# Minibinder design review: bacteriophage lambda head decoration protein D

The target is bacteriophage lambda head decoration protein D.

Target sequence: MQYFTDVLTLTAIPTTTWEALDLVGFDDAKVTADDAPVKGVAKHPCTVIGDPTAVMVVGVARVRARGVVTKGAKLISAAAGGVKVAGATPANVFATALTAAADGEFVDILVR

Starting binder sequence: SDYRIRQLVDEVLRLAEKYDLHRDRNFSRRFSYLVNTRDARKLRYARLQWFEGNPFQQMELEDVNRAWRLMQEIIEELEA

Folding the sequences together gives this model.
């Protein structure tokens, strides 16, 4: 199972811990809210706050869907982790679905 | 301790075997070498390279997270 086809990966200096594929905000913290600003997707865990880590900021990632995701949907962060389809008035659309997924399944997302 | 390091190394090598990472000509040999020489700094650097690369992207997510944590425990034992 291939999780990343990255175009651009940046180094983060984490302020929280996270697991691989967690969403990372511009504050270098794990995203834990719906429709939060998203810098990118964690390429590997962060187990020590302050250790430099890799975050994909542009590219294709495979992440968990929360709720049904349709191909082509605009995506926002989900509080429970992963992504969900944006509602009517999203503040922080950050990705587009490249595949469809049922709740809890993996979905391929384009982050640009 | 050396006993704990050996336990952790064995767990990492079992994961490598599960995913045929031994067929990557460098992983198990380089991993064992860096641990045996107690080179925590180089092990930290190698870990970044391994987890950013395609062989580790083929692992199940639970095992990616577990492998990272095991290597972190090894690094901390080497630095203690």
């Amino acid at each position: 199972m291939q999780y990343f086809t990255d175009v651009l990966t940046l180094t983060a200096i984490p302020t929280t811990t996270w697991e691989a594929l967690d969403l990372v905000g511009f504050d270098d913290a794990k995203v834990t809210a719906d429709d939060a600003p998203v810098k990118g997707v964690a390429k590997h865990p962060c187990t020590v706050i302050g250790d430099p880590t890799a975050v994909m900021v542009v590219g294709v990632a495979r992440v968990r869907a929360r709720g049904v995701v349709t191909k082509g949907a605009k995506l926002i962060s989900a509080a429970a982790g992963g992504v969900k389809v944006a509602g009517a008035t999203p503040a922080n659309v950050f990705a587009t679905a490249l595949t469809a997924a049922a709740d809890g399944e993996f979905v391929d997302i384009l982050v640009r | 301790s050396d006993y704990r390091i050996r336990q952790l190394v064995d767990e990492v090598l079992r994961l490598a075997e599960k995913y045929d990472l031994h067929r990557d000509r460098n992983f198990s040999r380089r991993f064992s070498y860096l641990v045996n020489t107690r080179d925590a700094r180089k092990l930290r650097y190698a870990r970044l390279q391994w987890f950013e690369g395609n062989p580790f992207q083929q692992m199940e997510l639970e095992d990616v997270n577990r492998a990272w944590r095991l290597m972190q425990e090894i690094i901390e034992e080497l630095e203690a």

None of these binders has been made or assayed; all structures and binding effects are predictions.

## Helix 5 and the target's N-terminus

The first candidate, p.Asn65Met, replaces a binder helix 5 residue that lies against target Glu19 and Pro45 and hydrogen-bonds to the Ala20 backbone. It is predicted to weaken binding, so the starting design remains the current lead. No reliable pose emerges, but methionine's inability to supply that hydrogen bond is a plausible cause.

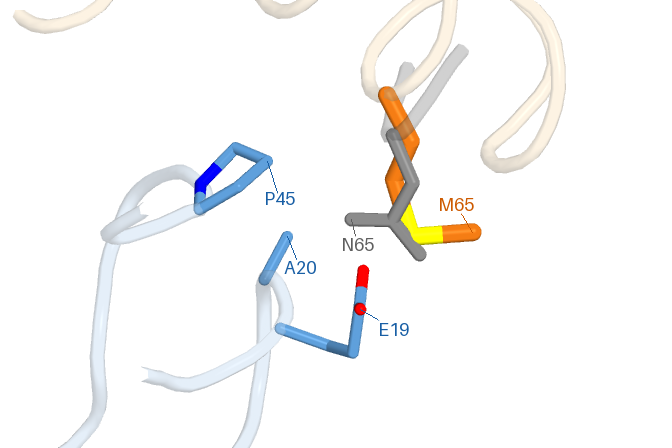
Mutation p.Asn65Met, with the old side chain gray, the new one orange, and target Glu19, Ala20 and Pro45 blue. Only one of the repeated predictions is pictured each time, with dashes for its possible hydrogen bonds; the description keeps to bonds found in a majority of the models.

Next, p.Gln57Tyr alters a helix 4 residue resting on target Phe4, and p.Glu60Val a loop residue grazing target Tyr3. The calculation disfavors the pair. Its placement is uncertain, and neither mutation can be singled out.

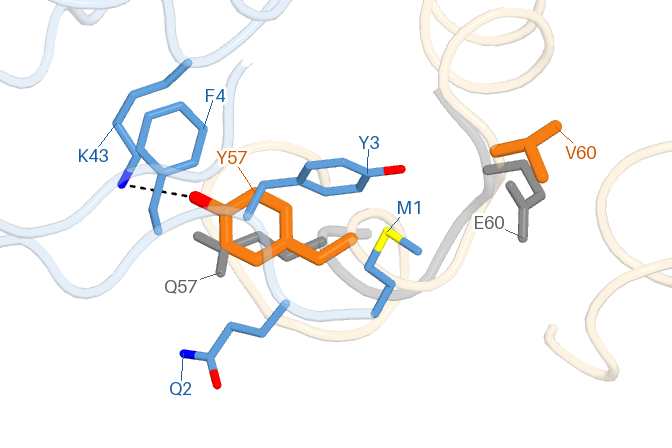
Mutations p.Gln57Tyr and p.Glu60Val near target Tyr3, Phe4 and Lys43.

Mutation p.Val64Ile enlarges a helix 5 side chain that just reaches target Ala20. It is predicted to be tolerated, with no clear gain, and is not kept. Isoleucine meets target Tyr3, a contact apparently worth little alone.

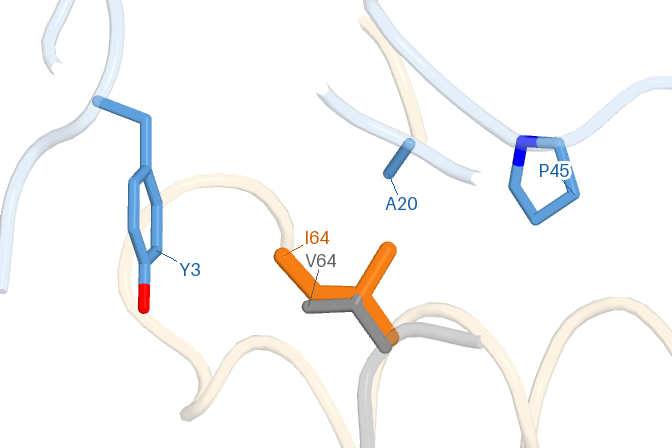
Mutation p.Val64Ile beside target Tyr3, Ala20 and Pro45.

Another candidate combines p.Gln58Ile, at the fringe of target Met1, with p.Trp68His, where tryptophan covers target His44, Pro45 and Thr47 and hydrogen-bonds to Thr47. Weaker binding is predicted. Histidine bonds to the target's Pro45 backbone but loses Thr47, and the binder's backbone bonds to target Tyr3 disappear. The smaller ring may span this patch poorly, though its effect is not isolated.

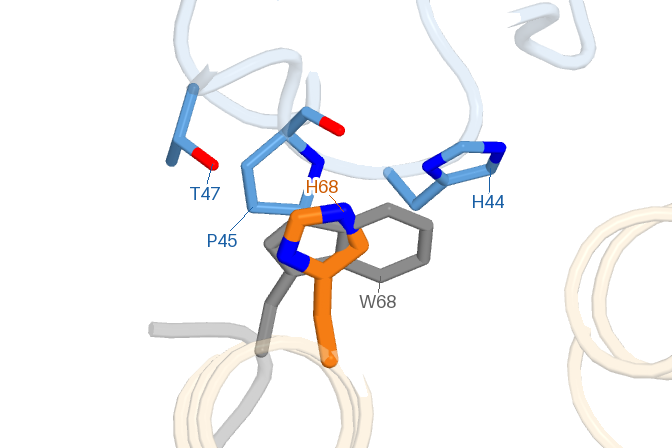
Mutation p.Trp68His against target His44, Pro45 and Thr47.

Mutations p.Met59Phe and p.Arg69Ile change a loop residue whose backbone bonds to target Tyr3 and an arginine salt-bridged to target Glu19. This pair is predicted to be damaging. No dependable pose results; depriving Glu19 of a polar partner may contribute.

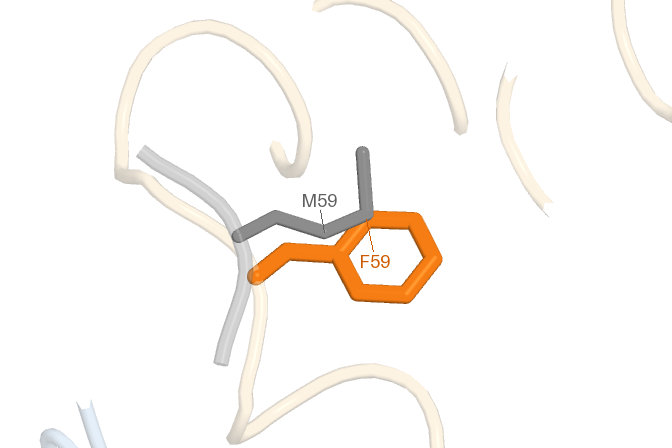
Mutation p.Met59Phe, with no target residue near enough to draw.

## The surface around target His44 and Pro45

The next candidate carries p.Leu48Gln, p.Phe51Tyr, p.Val64Ile and p.Arg69Tyr. Beforehand, binder Leu48 and Phe51 in helix 3 lean on target His44, Val64 skims target Ala20, and Arg69 pairs with target Glu19. The combination is favored by the calculation and becomes the current lead.

Binder Gln48 now hydrogen-bonds to target His44, Tyr51 stays against that histidine, and Ile64 reaches target Tyr3. Binder Tyr69 bonds to target Glu19 while covering Pro45 and Thr47. Tyrosine offers both a polar tip and a broad ring, which may suit this spot, but the credit cannot be divided among the mutations.

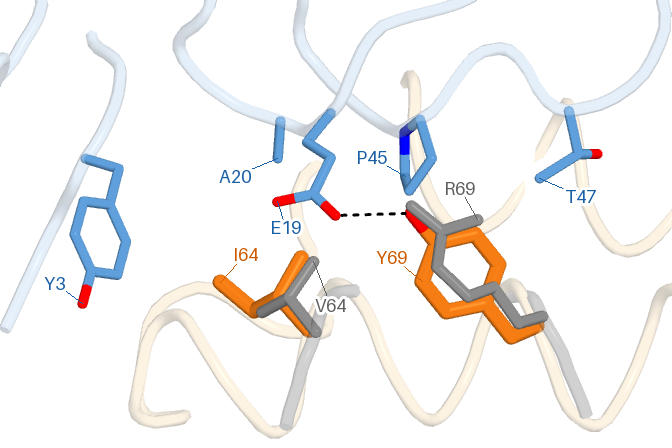
Mutations p.Arg69Tyr and p.Val64Ile with target Tyr3, Glu19, Pro45 and Thr47.

On this background, p.Asn65Phe and p.Trp68Leu replace the binder's hydrogen-bond partners for target Ala20 and Thr47. Binding is predicted to weaken sharply, and the binder finds no convincing placement. Neither new side chain can hydrogen-bond, suggesting that hydrophobic bulk is insufficient here.

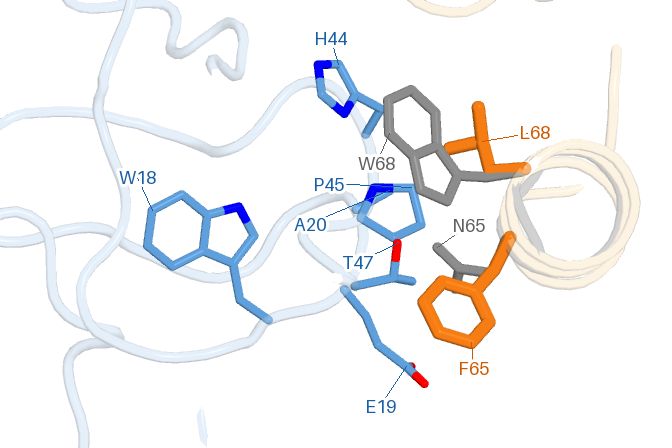
Mutations p.Asn65Phe and p.Trp68Leu, laid onto the earlier pose, near target Ala20, His44, Pro45 and Thr47.

Mutations p.Asn65Ala and p.Trp68Met remove the same partners, alongside p.Arg44Tyr at the salt bridge to target Asp51 and p.Ile64Arg at the contact with target Tyr3. The calculation strongly disfavors the set. There is no trustworthy pose, and too much changes to assign a cause.

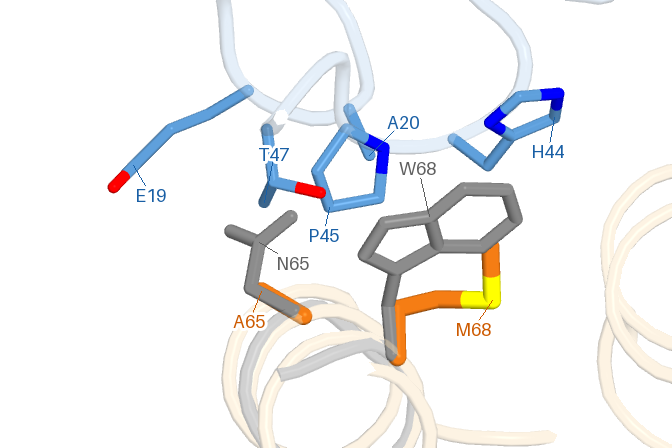
Mutations p.Asn65Ala and p.Trp68Met, laid onto the earlier pose, near target Ala20, His44, Pro45 and Thr47.

## Helices 3 and 4 and nearby loops

Mutation p.Tyr51His changes the ring on target His44, while p.Gln57Met replaces an amide that touches target Gln2 and bonds to the backbone of Tyr3 and Phe4. Together they are predicted to be severely damaging. Binder His51 still meets target His44 and Met57 rests on target Phe4, but the backbone bonds vanish, as do hydrogen bonds to target His44 and Lys43. Packing probably fails to compensate for this polar network.

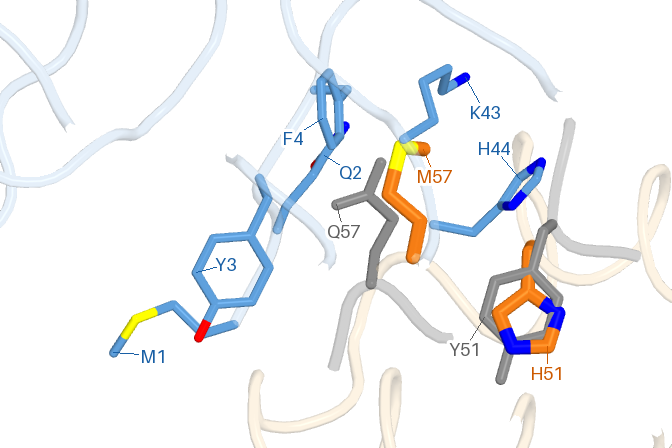
Mutations p.Gln57Met and p.Tyr51His among target Gln2, Tyr3, Phe4, Lys43 and His44.

A broader candidate joins p.Tyr51Ser and p.Trp68His, at the rings contacting target His44, with p.Gln58Leu and p.Met59Leu, at residues bonded to target Met1 and Tyr3 respectively. Much weaker binding is predicted. The pose is unresolved, though shrinking both aromatic residues plausibly costs packing.

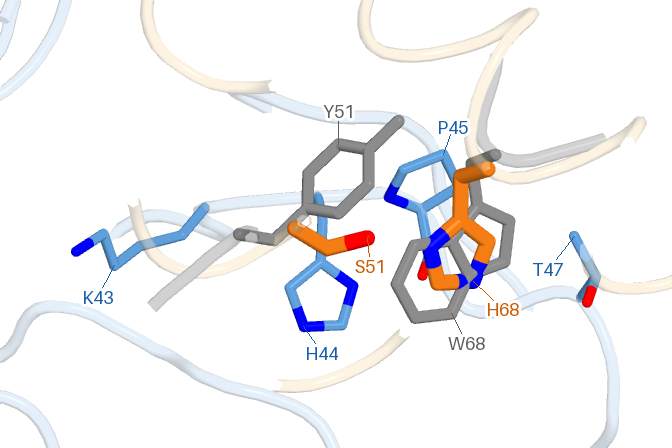
Mutations p.Trp68His and p.Tyr51Ser with target Lys43, His44, Pro45 and Thr47.

Alone, p.Gln58Asp replaces the glutamine bonded to the backbone of target Met1. It is disfavored by the calculation. Aspartate hardly reaches Met1, probably because it is shorter and cannot donate a hydrogen bond, and binder Trp68 also loses its packing against target Thr47.

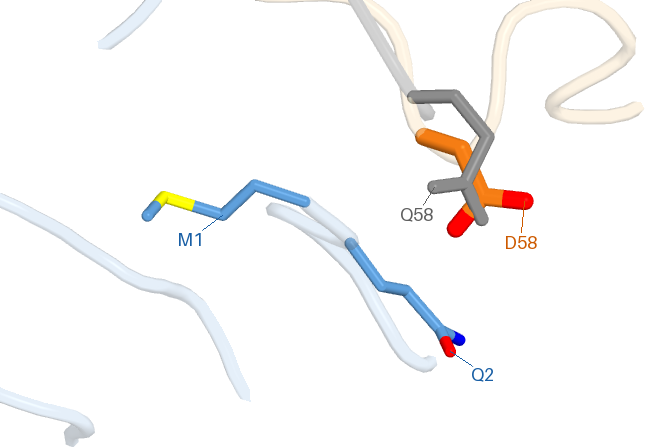
Mutation p.Gln58Asp beside target Met1 and Gln2.

Next, p.Gln48Ala removes the amide bonded to target His44, and p.Met59Leu alters the loop residue whose backbone bonds to target Tyr3. The pair is predicted to weaken binding. Binder Ala48 settles on target Pro52 and Thr53, Arg44 and Tyr45 also reach that proline, and Arg47 bridges to target Asp51. Losses at target Gln2, Tyr3 and Lys43 may outweigh those gains.

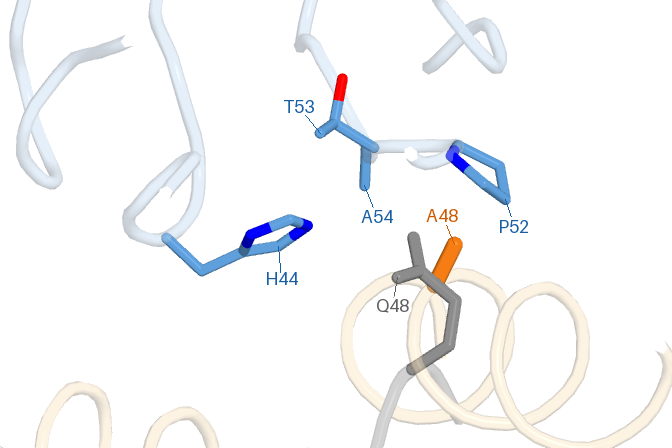
Mutation p.Gln48Ala near target His44, Pro52 and Thr53.

The same p.Gln48Ala now comes with p.Gln57Asn, which shortens the amide lying along target Gln2, Tyr3 and Phe4. This candidate is predicted to strengthen binding, and both mutations enter the current lead. Helix 3 gains the same contacts around target Asp51 and Pro52, while binder Asn57 hydrogen-bonds to target Asp6 and Lys43. Since the previous candidate shares Ala48, the difference points to gaining Asn57, keeping Met59, or both.

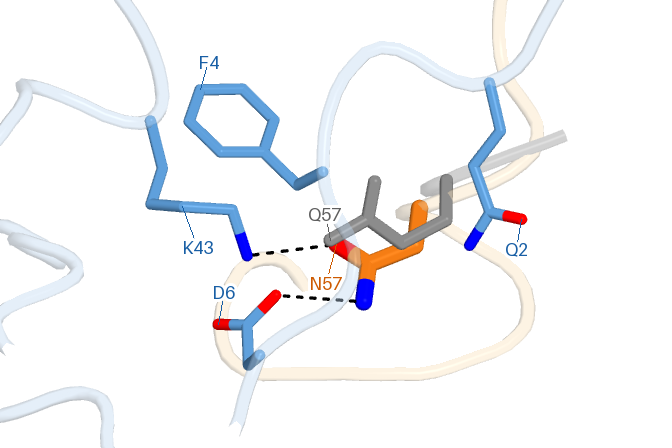
Mutation p.Gln57Asn, with the old binder laid onto the new pose, near target Gln2, Phe4, Asp6 and Lys43.

Mutations p.Asp20Gly and p.Asp24Asn neutralize binder loop residues that have no lasting target contact. They are predicted to be tolerated without clear benefit and are not carried forward. Neither replacement engages the target, which likely explains the indifference.

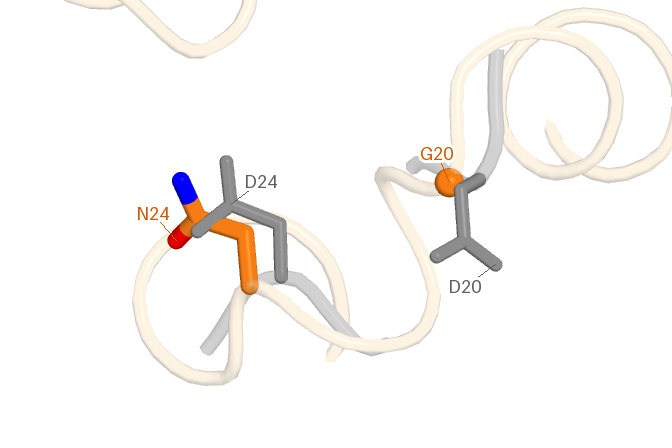
Mutations p.Asp20Gly and p.Asp24Asn, with no target residue near enough to draw.

With p.Ala48Leu, the original leucine returns where alanine sits against target Pro52 and Thr53. The calculation heavily disfavors it. Leucine additionally touches target Ala54, but binder Arg44 and Tyr45 leave target Pro52, and binder Arg47 loses its salt bridge. In this background, a small residue seems to let its helix 3 neighbors approach the target.

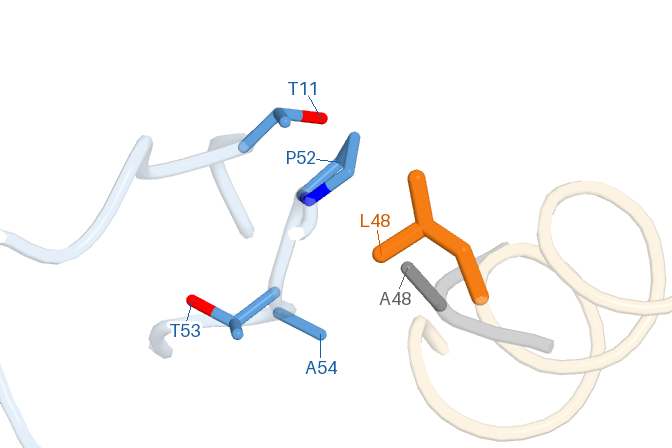
Mutation p.Ala48Leu against target Pro52, Thr53 and Ala54.

## The target loop from Lys43 to Pro52

Mutation p.Trp68Tyr exchanges a ring that, in the current lead, lies on target His44 and Pro45 and bonds to the Pro45 backbone. It is predicted to be advantageous and is kept. Tyrosine preserves that packing and extends to target Thr47, hydrogen-bonding to its side chain and backbone. Its hydroxyl probably has a reach that histidine lacks, while leucine and methionine offer no comparable group.

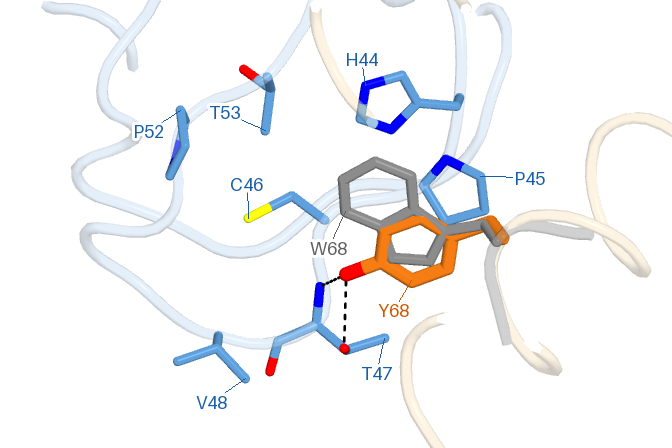
Mutation p.Trp68Tyr with target His44, Pro45 and Thr47.

Mutations p.Tyr51Glu and p.Asn57Asp introduce acids where tyrosine contacts target Lys43 and His44, and asparagine contacts target Phe4, Asp6 and Lys43. Binding is predicted to weaken greatly. Binder Glu51 makes no persistent contact, and Asp57 forms a salt bridge with target Lys43 but sits close to target Asp6. Lost ring packing and charge repulsion may both contribute.

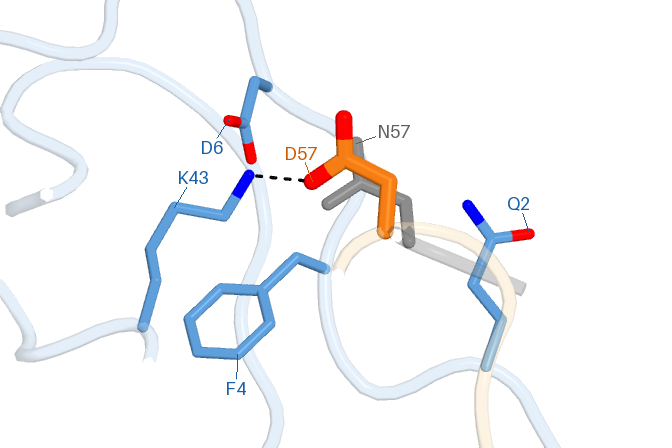
Mutation p.Asn57Asp near target Gln2, Phe4, Asp6 and Lys43.

Another candidate combines p.Tyr45Gly, p.Tyr51Gln, p.Glu60Met and p.Gln72Tyr. On the target, the outgoing tyrosines cover Pro52, Lys43 and His44, the glutamate bonds to the Met1 backbone, and the glutamine brushes Thr47, Val48 and Asp51. The set is predicted to be highly damaging. No credible pose emerges; the missing rings and glycine's tendency to loosen helices are possible reasons.

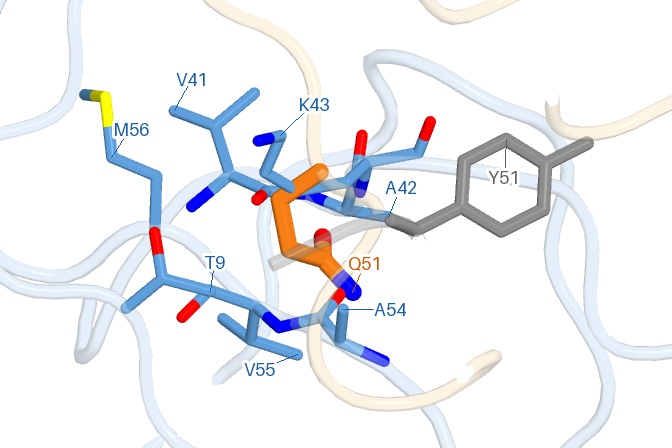
Mutation p.Tyr51Gln, laid onto the earlier pose, near target Thr9, Lys43 and Ala54.

## The whole interface

The best design carries p.Leu48Ala, p.Phe51Tyr, p.Gln57Asn, p.Val64Ile, p.Trp68Tyr and p.Arg69Tyr. The calculation strongly favors it over the start and models its interface with confidence.

Final binder sequence: SDYRIRQLVDEVLRLAEKYDLHRDRNFSRRFSYLVNTRDARKLRYARAQWYEGNPFNQMELEDINRAYYLMQEIIEELEA

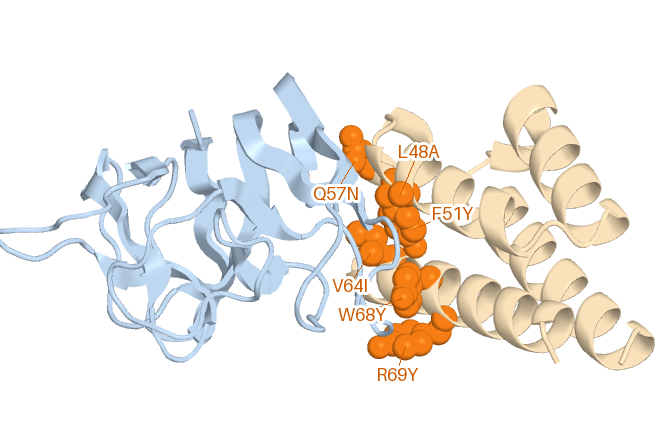
The final complex, with the target pale blue, the binder pale orange, and side chains that differ from the start as orange spheres.

The predictions favor aromatic side chains with polar tips along the target's Lys43 to Thr47 stretch, supplied by binder Tyr51, Tyr68 and Tyr69. Of these, only Tyr68 is supported by a single-mutation comparison. They also favor a small residue at binder position 48, apparently letting Arg44 and Arg47 pair with target Asp51 and binder Tyr45 cover target Pro52.

Near the target's N-terminus, the preferred designs have neutral amides at binder positions 57 and 58, with Asn57 linking target Asp6 and Lys43. They retain binder Met59 and Asn65, with Glu60 on target Met1 and Ile64 on target His44. Binder Leu61 on target Tyr3 and Leu21, and binder Glu52 on target Thr9 and Thr11, complete the modelled interface but are never varied.

Single mutations argue against leucine at binder position 48, aspartate at 58 and methionine at 65. Less directly, combined mutations argue against smaller or nonaromatic residues at 51 and 68, an acid beside target Asp6, and trading the hydrogen bonds of binder positions 57 and 58 for hydrophobic bulk.